# Minibinder mutations against a Desulfocurvibacter africanus S24/S26 family peptidase

Target sequence: MFREERKETAPDAAYEIKSLGHNGQIRRAQIVCGPEGQEFGSLIEVHAEAGAGPARARWEPEPIATVCIPPEYAKPGVFGLRIKGSSMEPLINRGAFVGVNSDDREFVSGDIYAVFIPYEGLIVKRLFMDLATGDYVLRSINPDHPDMRLPIEQSEHLIVGRVVWVLQKF

Starting binder: MRKLLSSEKWVYPLTEENLKNTPAAVNRELQKDDVKLILFDGNKEIELRRRIKDGKIYVVREVFEVER

Predicted complex (target, then binder):
């Protein structure tokens, strides 16, 4: 099990997005939907996009969107991303919002992660660990997009966080 | 393949207050659409769906067990 945090070779953009997302504010919203009124959600500001190329893989100073998420899904360390690509369709459609847990230290093979790829920017993929070859396999849900492979030893610092929720139209 | 473990349903009048307090209430792009929130929680997926039809808001929350 890898326990070390990021080393001196981590890309600045990935570190910046992960750090700023961790420090984001969470607000609560109240639902007046029953006889007693209930708190339903927390507001998450979205400051970054995935699948929009390397120039757009930046934390914007003003939010590009705000979403209301039930409080148990809006824990500290979880921040939002807007999805601009189609590689994870139909599970995560273009225009979706995802919550990324930047504090999750355990890699779970088969889970969905936000990953910063040099020259491609921020993307979202299912990640597998192929120990026979020593690679992460980055797999799209959309079959029109082929797998990517990254050597584990050189790429762990590129993982921004685990996708823990998806909000989208259907 | 996933197996349904539980399902809960609610119906509300379509008002600004009720719409404001659902998962997509503050997002202008999704406010008028049918929306789905999926939580990935280990071997479970929790799915909250909000639909708008005929002056009402329909909310369904379902928990699924997923294959690993």
């Amino acid at each position: 099990m890898f326990r070390e945090e990021r080393k001196e070779t981590a890309p600045d953009a990935a570190y910046e997005i992960k750090s700023l997302g961790h420090n984001g504010q969470i607000r609560r919203a109240q639902i007046v939907c029953g006889p007693e009124g209930q708190e339903f959600g927390s507001l998450i500001e979205v400051h970054a996009e995935a699948g929009a190329g390397p120039a757009r893989a930046r934390w914007e100073p003003e939010p590009i969107a705000t979403v209301c998420i039930p409080p148990e899904y809006a824990k500290p360390g979880v921040f939002g991303l807007r999805i601009k690509g189609s590689s994870m369709e139909p599970l995560i459609n273009r225009g979706a919002f995802v919550g990324v847990n930047s504090d999750d230290r355990e890699f779970v093979s088969g889970d969905i992660y936000a990953v910063f790829i040099p020259y491609e920017g921020l993307i979202v993929k299912r990640l597998f660990m192929d120990l026979a070859t020593g690679d992460y396999v980055l797999r799209s849900i959309n079959p029109d997009h082929p797998d990517m492979r990254l050597p584990i030893e050189q790429s762990e610092h590129l993982i921004v966080g685990r996708v823990v929720w998806v909000l989208q139209k259907f | 393949m996933r197996k349904l473990l539980s399902s809960e349903k609610w119906v509300y009048p379509l008002t600004e207050e009720n719409l404001k307090n659902t998962p997509a209430a503050v997002n202008r792009e999704l406010q008028k659409d049918d929306v789905k929130l999926i939580l990935f929680d280990g071997n479970k997926e929790i799915e909250l769906r909000r639909r708008i039809k005929d002056g009402k808001i329909y909310v369904v929350r379902e928990v699924f067990e997923v294959e690993r």

All structures and outcomes here came from computational prediction, and real binding may differ.

## N21D/L37D

Binder N21, in the helix, hydrogen-bonded to the backbone of target Q30, while L37, in strand 3, lay against target P70, W165 and L167. Given N21D/L37D, the model expected greatly diminished binding. No reliable pose emerged. Burying a carboxylate in a hydrophobic patch was a plausible cause, though the two mutations were not separated.

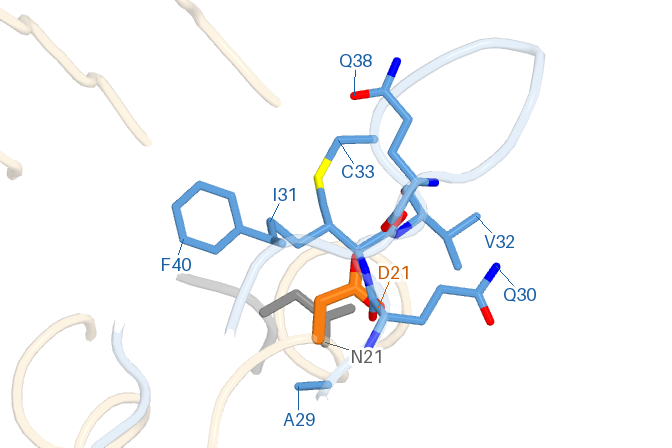
N21D laid onto the incumbent's pose near target Q30, V32 and C33, with the old side chain gray, the new one orange and target residues blue. Dashes in these pictures mark polar contacts in a single prediction; the text counts only contacts that most of the models share.

## L39M/F40K

In binder strand 3, L39 touched target Y73, and F40 nestled among target L91, I112 and V163 through V166. Built from the incumbent, still the starting design, this mutant was predicted to be much the weaker binder. M39 reached target P70, Y73 and W165, but K40 kept only the backbone hydrogen bond to target V164. Losing the ring's hydrophobic packing probably mattered most.

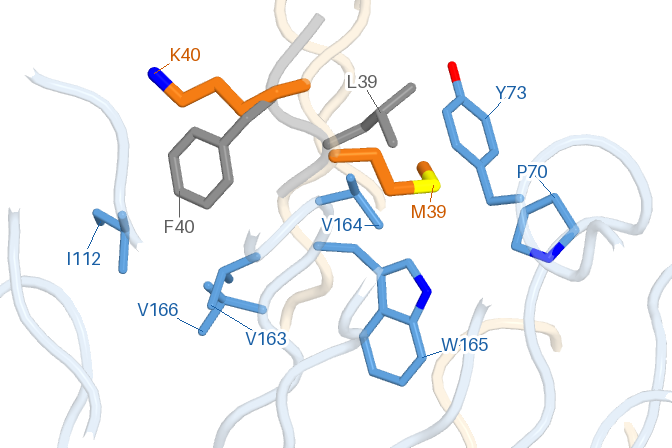
L39M/F40K with target P70, Y73, I112 and V163 through V166.

## V35L/L48T

Binder V35, in strand 3, rested against target Q168, and L48, in strand 4, grazed target P70. Predicted affinity for V35L/L48T came out flat. L35 met target L167 and K169, while T48 made no lasting contact. There seemed to be room for leucine at 35 and little to lose at 48.

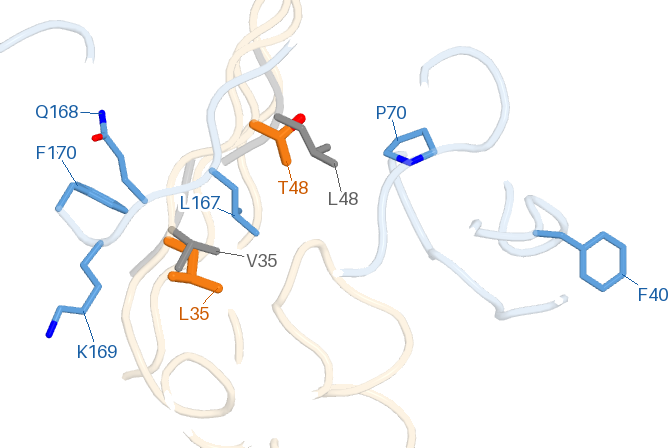
V35L/L48T with target P70 and L167 through F170.

## A24L

Binder A24, in strand 2, only brushed target C68. With A24L, the model expected essentially unaltered binding. The pose shifted, bringing L24 against target L167 and binder V26 against target C68. The added hydrophobic contact may have been offset by the rearrangement.

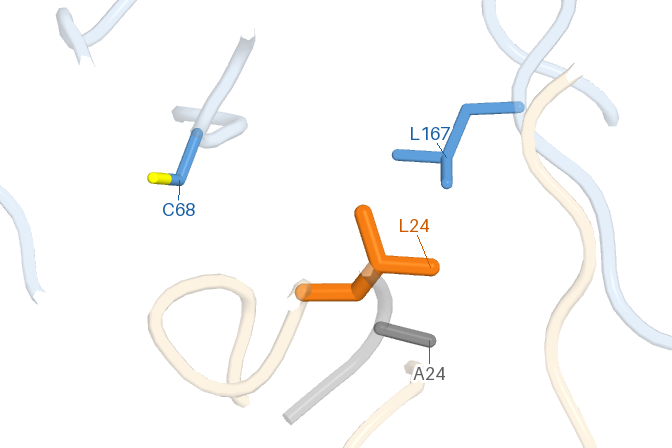
A24L with target C68 and L167.

## N21L/I38W

Binder N21 bonded to the backbone of target Q30, and I38, in strand 3, paired its backbone with target V166. The N21L/I38W mutant was predicted to bind far more weakly than the incumbent. W38 kept its bond and reached target L91, but L21 could not replace the asparagine's hydrogen bond. The binder shifted, gaining contacts through W10 and Y12 while its D33 and R51 left target K169 and F170. Either the missing bond or the bulky indole could have been responsible.

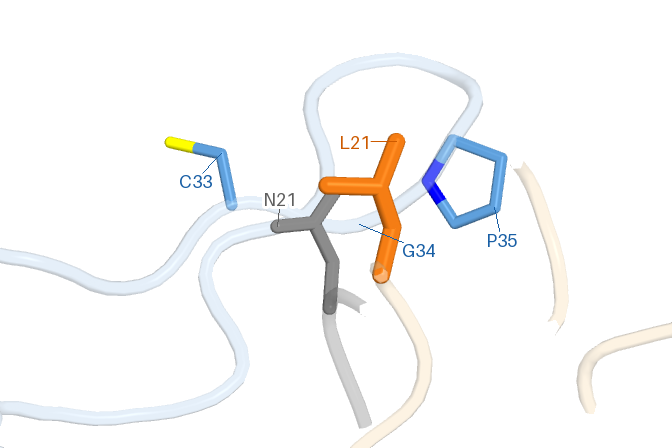
N21L near target C33, G34 and P35, with the old binder laid onto the new pose.

## L39N

Binder L39 leaned on target Y73. The affinity prediction for L39N stayed level. N39 still touched that tyrosine, and binder N27 gained a hydrogen bond to the backbone of target T66. Tolerance of a polar residue here supported the inference that F40K had driven the loss in L39M/F40K.

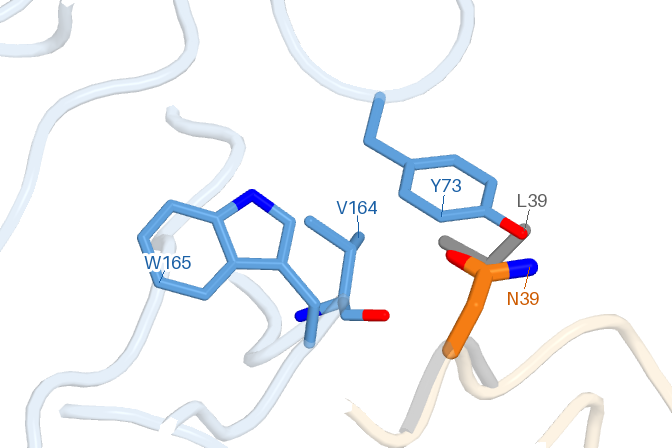
L39N with target Y73, V164 and W165.

## V35A/I38F

Binder V35 contacted target Q168, and I38 made its backbone bond to target V166. Given V35A/I38F, the model expected sharply diminished binding. F38 added side-chain contact with V166, but A35 only skimmed the target. Despite new contacts elsewhere, binder D33, D34 and R51 lost interactions with target K169 and F170. Both mutants with an aromatic residue at 38 loosened this end, suggesting that bulk there was disruptive, although each carried a second mutation.

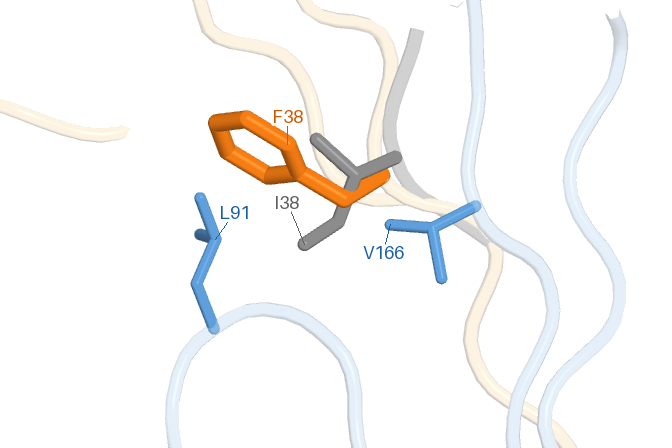
I38F with target L91 and V166.

## Y12N/E29Y

Binder Y12, in strand 1, lay against target C33, and loop residue E29 formed a salt bridge with target R82. Set against the incumbent, Y12N/E29Y was the weaker binder in the prediction. The pose moved, N12 had no consistent partner, and Y29 settled against target C68. That contact apparently failed to repay the lost aromatic packing and charge pair.

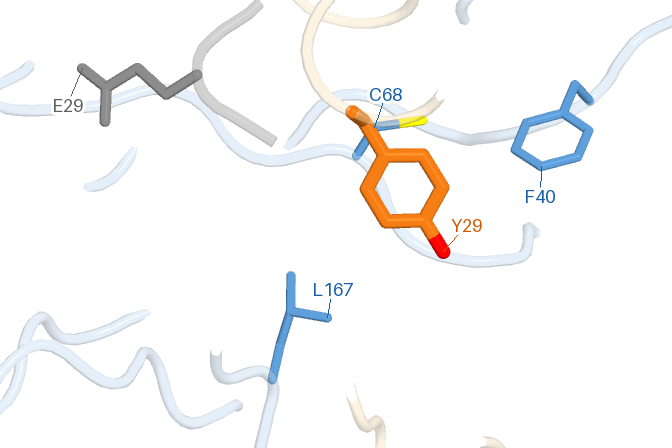
E29Y near target F40, C68 and L167, with the old binder laid onto the new pose.

## N27E

Binder N27, in strand 2, sat against target V67. Computed affinity for N27E held steady. E27 made a backbone hydrogen bond with target T66, and binder V26 reached target L167. Such main-chain pairing needs no particular side chain, which may explain why the charge was tolerated.

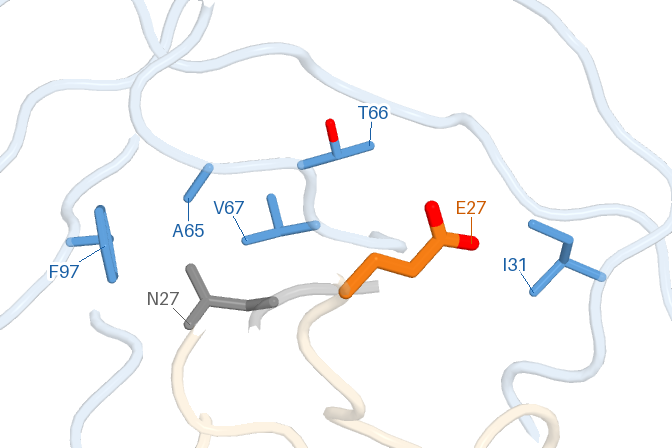
N27E with target A65, T66, V67 and F97.

## N27D/L48Q

Binder N27 touched target V67, while L48 just reached target P70. With N27D/L48Q, the model expected binding to remain about the same. D27 hydrogen-bonded to the backbone of target T66, and Q48 still only grazed P70. Binder A25 and D41 gained bonds to target C68 and Y73, respectively. The contacts did not explain why these additions brought no benefit.

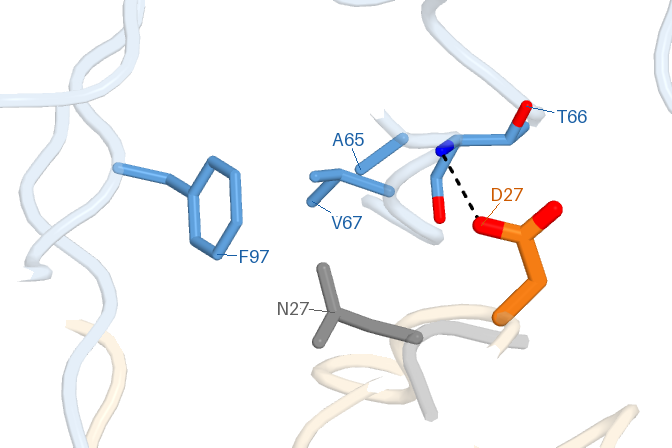
N27D with target A65, T66, V67 and F97.

## K36M

Binder K36, in strand 3, paired its backbone with target Q168 and lay along target F170. The K36M mutant was predicted to bind neither more nor less strongly than the incumbent. M36 preserved both interactions, suggesting that a long aliphatic chain sufficed and the positive charge was dispensable.

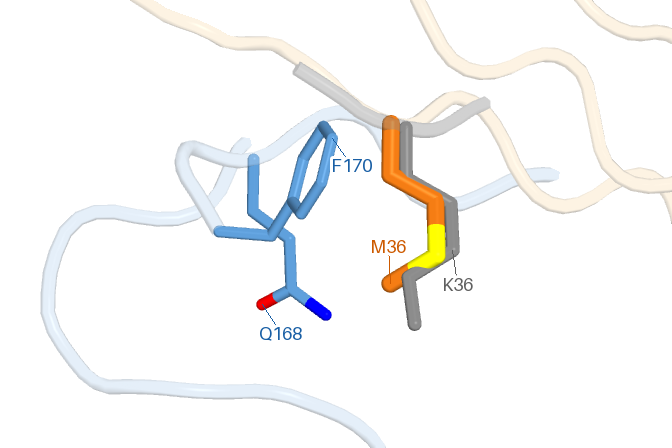
K36M with target Q168 and F170.

## D34Q/L37R

Binder loop residue D34 touched target F170 and shared a backbone hydrogen bond with it, while L37 covered target P70, W165 and L167. Predicted affinity for D34Q/L37R fell steeply. The model could not place the binder with confidence. Charges of both signs at 37 had now accompanied this result, pointing to a need for a hydrophobic residue, though neither was tested alone.

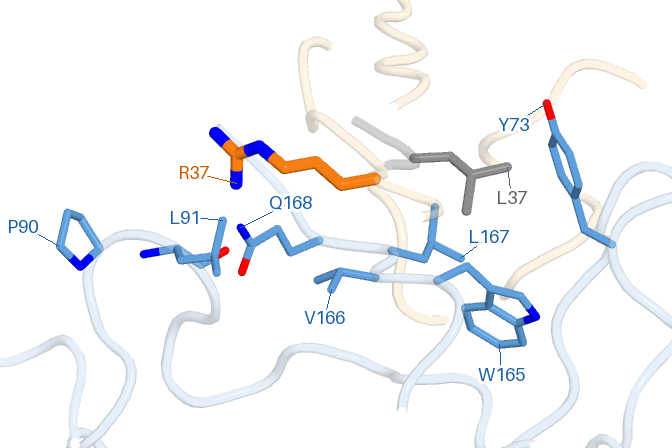
L37R laid onto the incumbent's pose near target W165, V166 and L167.

## L14D

Binder L14 sat in a loop with no persistent target contact. Given L14D, the model expected improved binding, and this mutant became the incumbent. D14 also stayed clear of the target, although binder N21 gained contact with target V32. The contacts offered little explanation, so an indirect effect on the loop and nearby helix was only a guess.

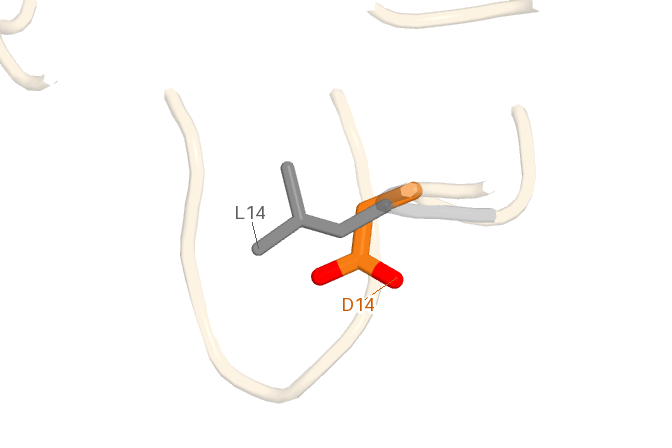
L14D, with no target residue close enough to be drawn.

## R49N

Binder R49, in strand 4, rested on target F170. Built on the L14D incumbent, R49N was predicted to be the weaker binder. N49 still touched F170, so the contacts alone did not account for the drop. Arginine's length and capacity for cation–π interaction may have suited the ring better than a short amide.

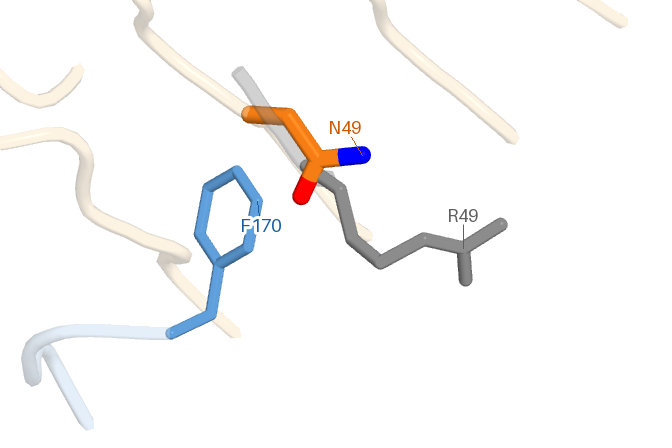
R49N with target F170.

## R28G/L48F

In the incumbent, neither binder loop residue R28 nor L48 in strand 4 held a stable target contact. Predicted affinity rose for R28G/L48F, which became the incumbent and retained L14D. F48 lay against target P70, and G28 brushed target I64 and A65. Binder D33 gained a salt bridge with target K169, and binder D41 and I46 met target Y73, while binder V26 left target V67. Aromatic rings pack well against proline, which could explain a gain absent from the T48 and Q48 mutants, but glycine's flexibility might equally have helped.

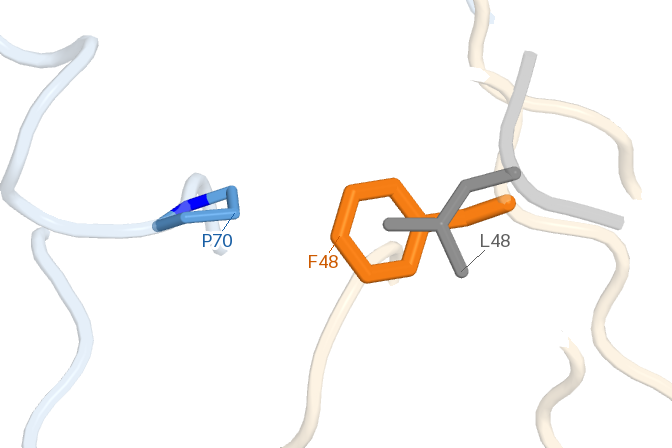
L48F with target P70.

## D41F

Binder D41, in strand 3, touched target Y73. With D41F, the model expected binding far below that of the L14D/R28G/L48F incumbent. F41 also touched Y73, leaving the loss unexplained by contacts. The small polar aspartate may have supported the binder's local shape in a way that a bulky ring could not.

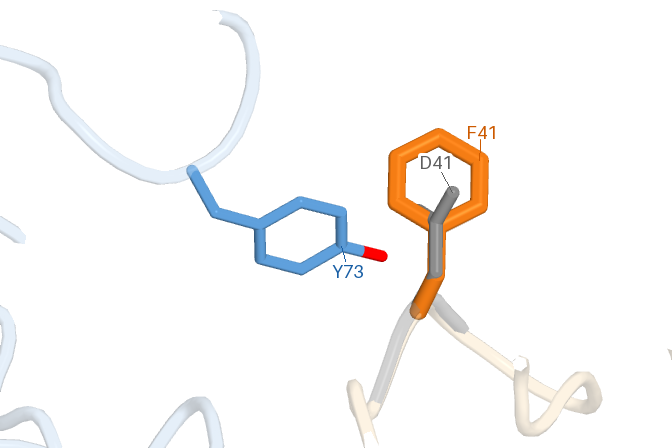
D41F with target Y73.

## R68K

Binder R68, the terminal residue, had no regular target partner. The R68K mutant was predicted to bind about as well as the incumbent and was not kept. K68 likewise formed no lasting contact, as was reasonable for a swap that preserved charge at a free end.

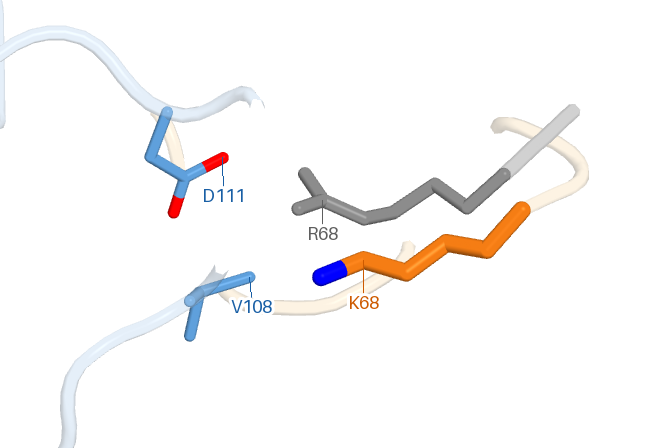
R68K with target V108 and D111.

## Resulting design

The best design carried L14D/R28G/L48F. It had a confidently modelled interface and was predicted to bind better than the starting binder.

Final binder: MRKLLSSEKWVYPDTEENLKNTPAAVNGELQKDDVKLILFDGNKEIEFRRRIKDGKIYVVREVFEVER

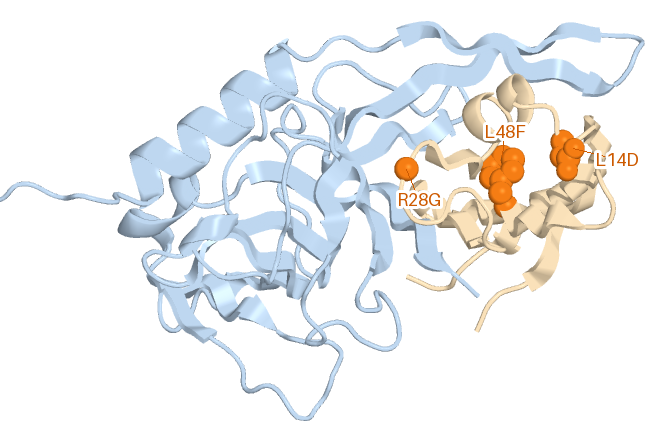
The whole final complex, with the target pale blue, the binder pale orange and the side chains that differ from the start as orange spheres.

## What the predictions favor

The predictions favored a binder that pairs its backbone with two target strands. Binder positions 34, 36, 38 and 40 bonded to target F170, Q168, V166 and V164, respectively, while binder strand 2 paired with target T66 and C68.

The core appeared to need hydrophobic side chains: leucine at binder 37 against target I69, W165 and L167, and phenylalanine at binder 40 over target V163 through V166. Around it, the model preferred arginine to asparagine at 49 beside target F170, and aspartate to phenylalanine at 41 beside target Y73. The best design also placed F48 on target P70, alongside G28 and D14, and formed salt bridges from binder E29 and D33 to target R82 and K169.

Binder positions 24, 27, 36, 39 and 68 accepted single substitutions with little predicted effect. The changes to avoid, inferred from double mutants, were charge at 37 or 40, aromatic bulk at 38, replacement of N21, and loss of Y12 and E29 together. Extra contacts alone often brought no predicted gain.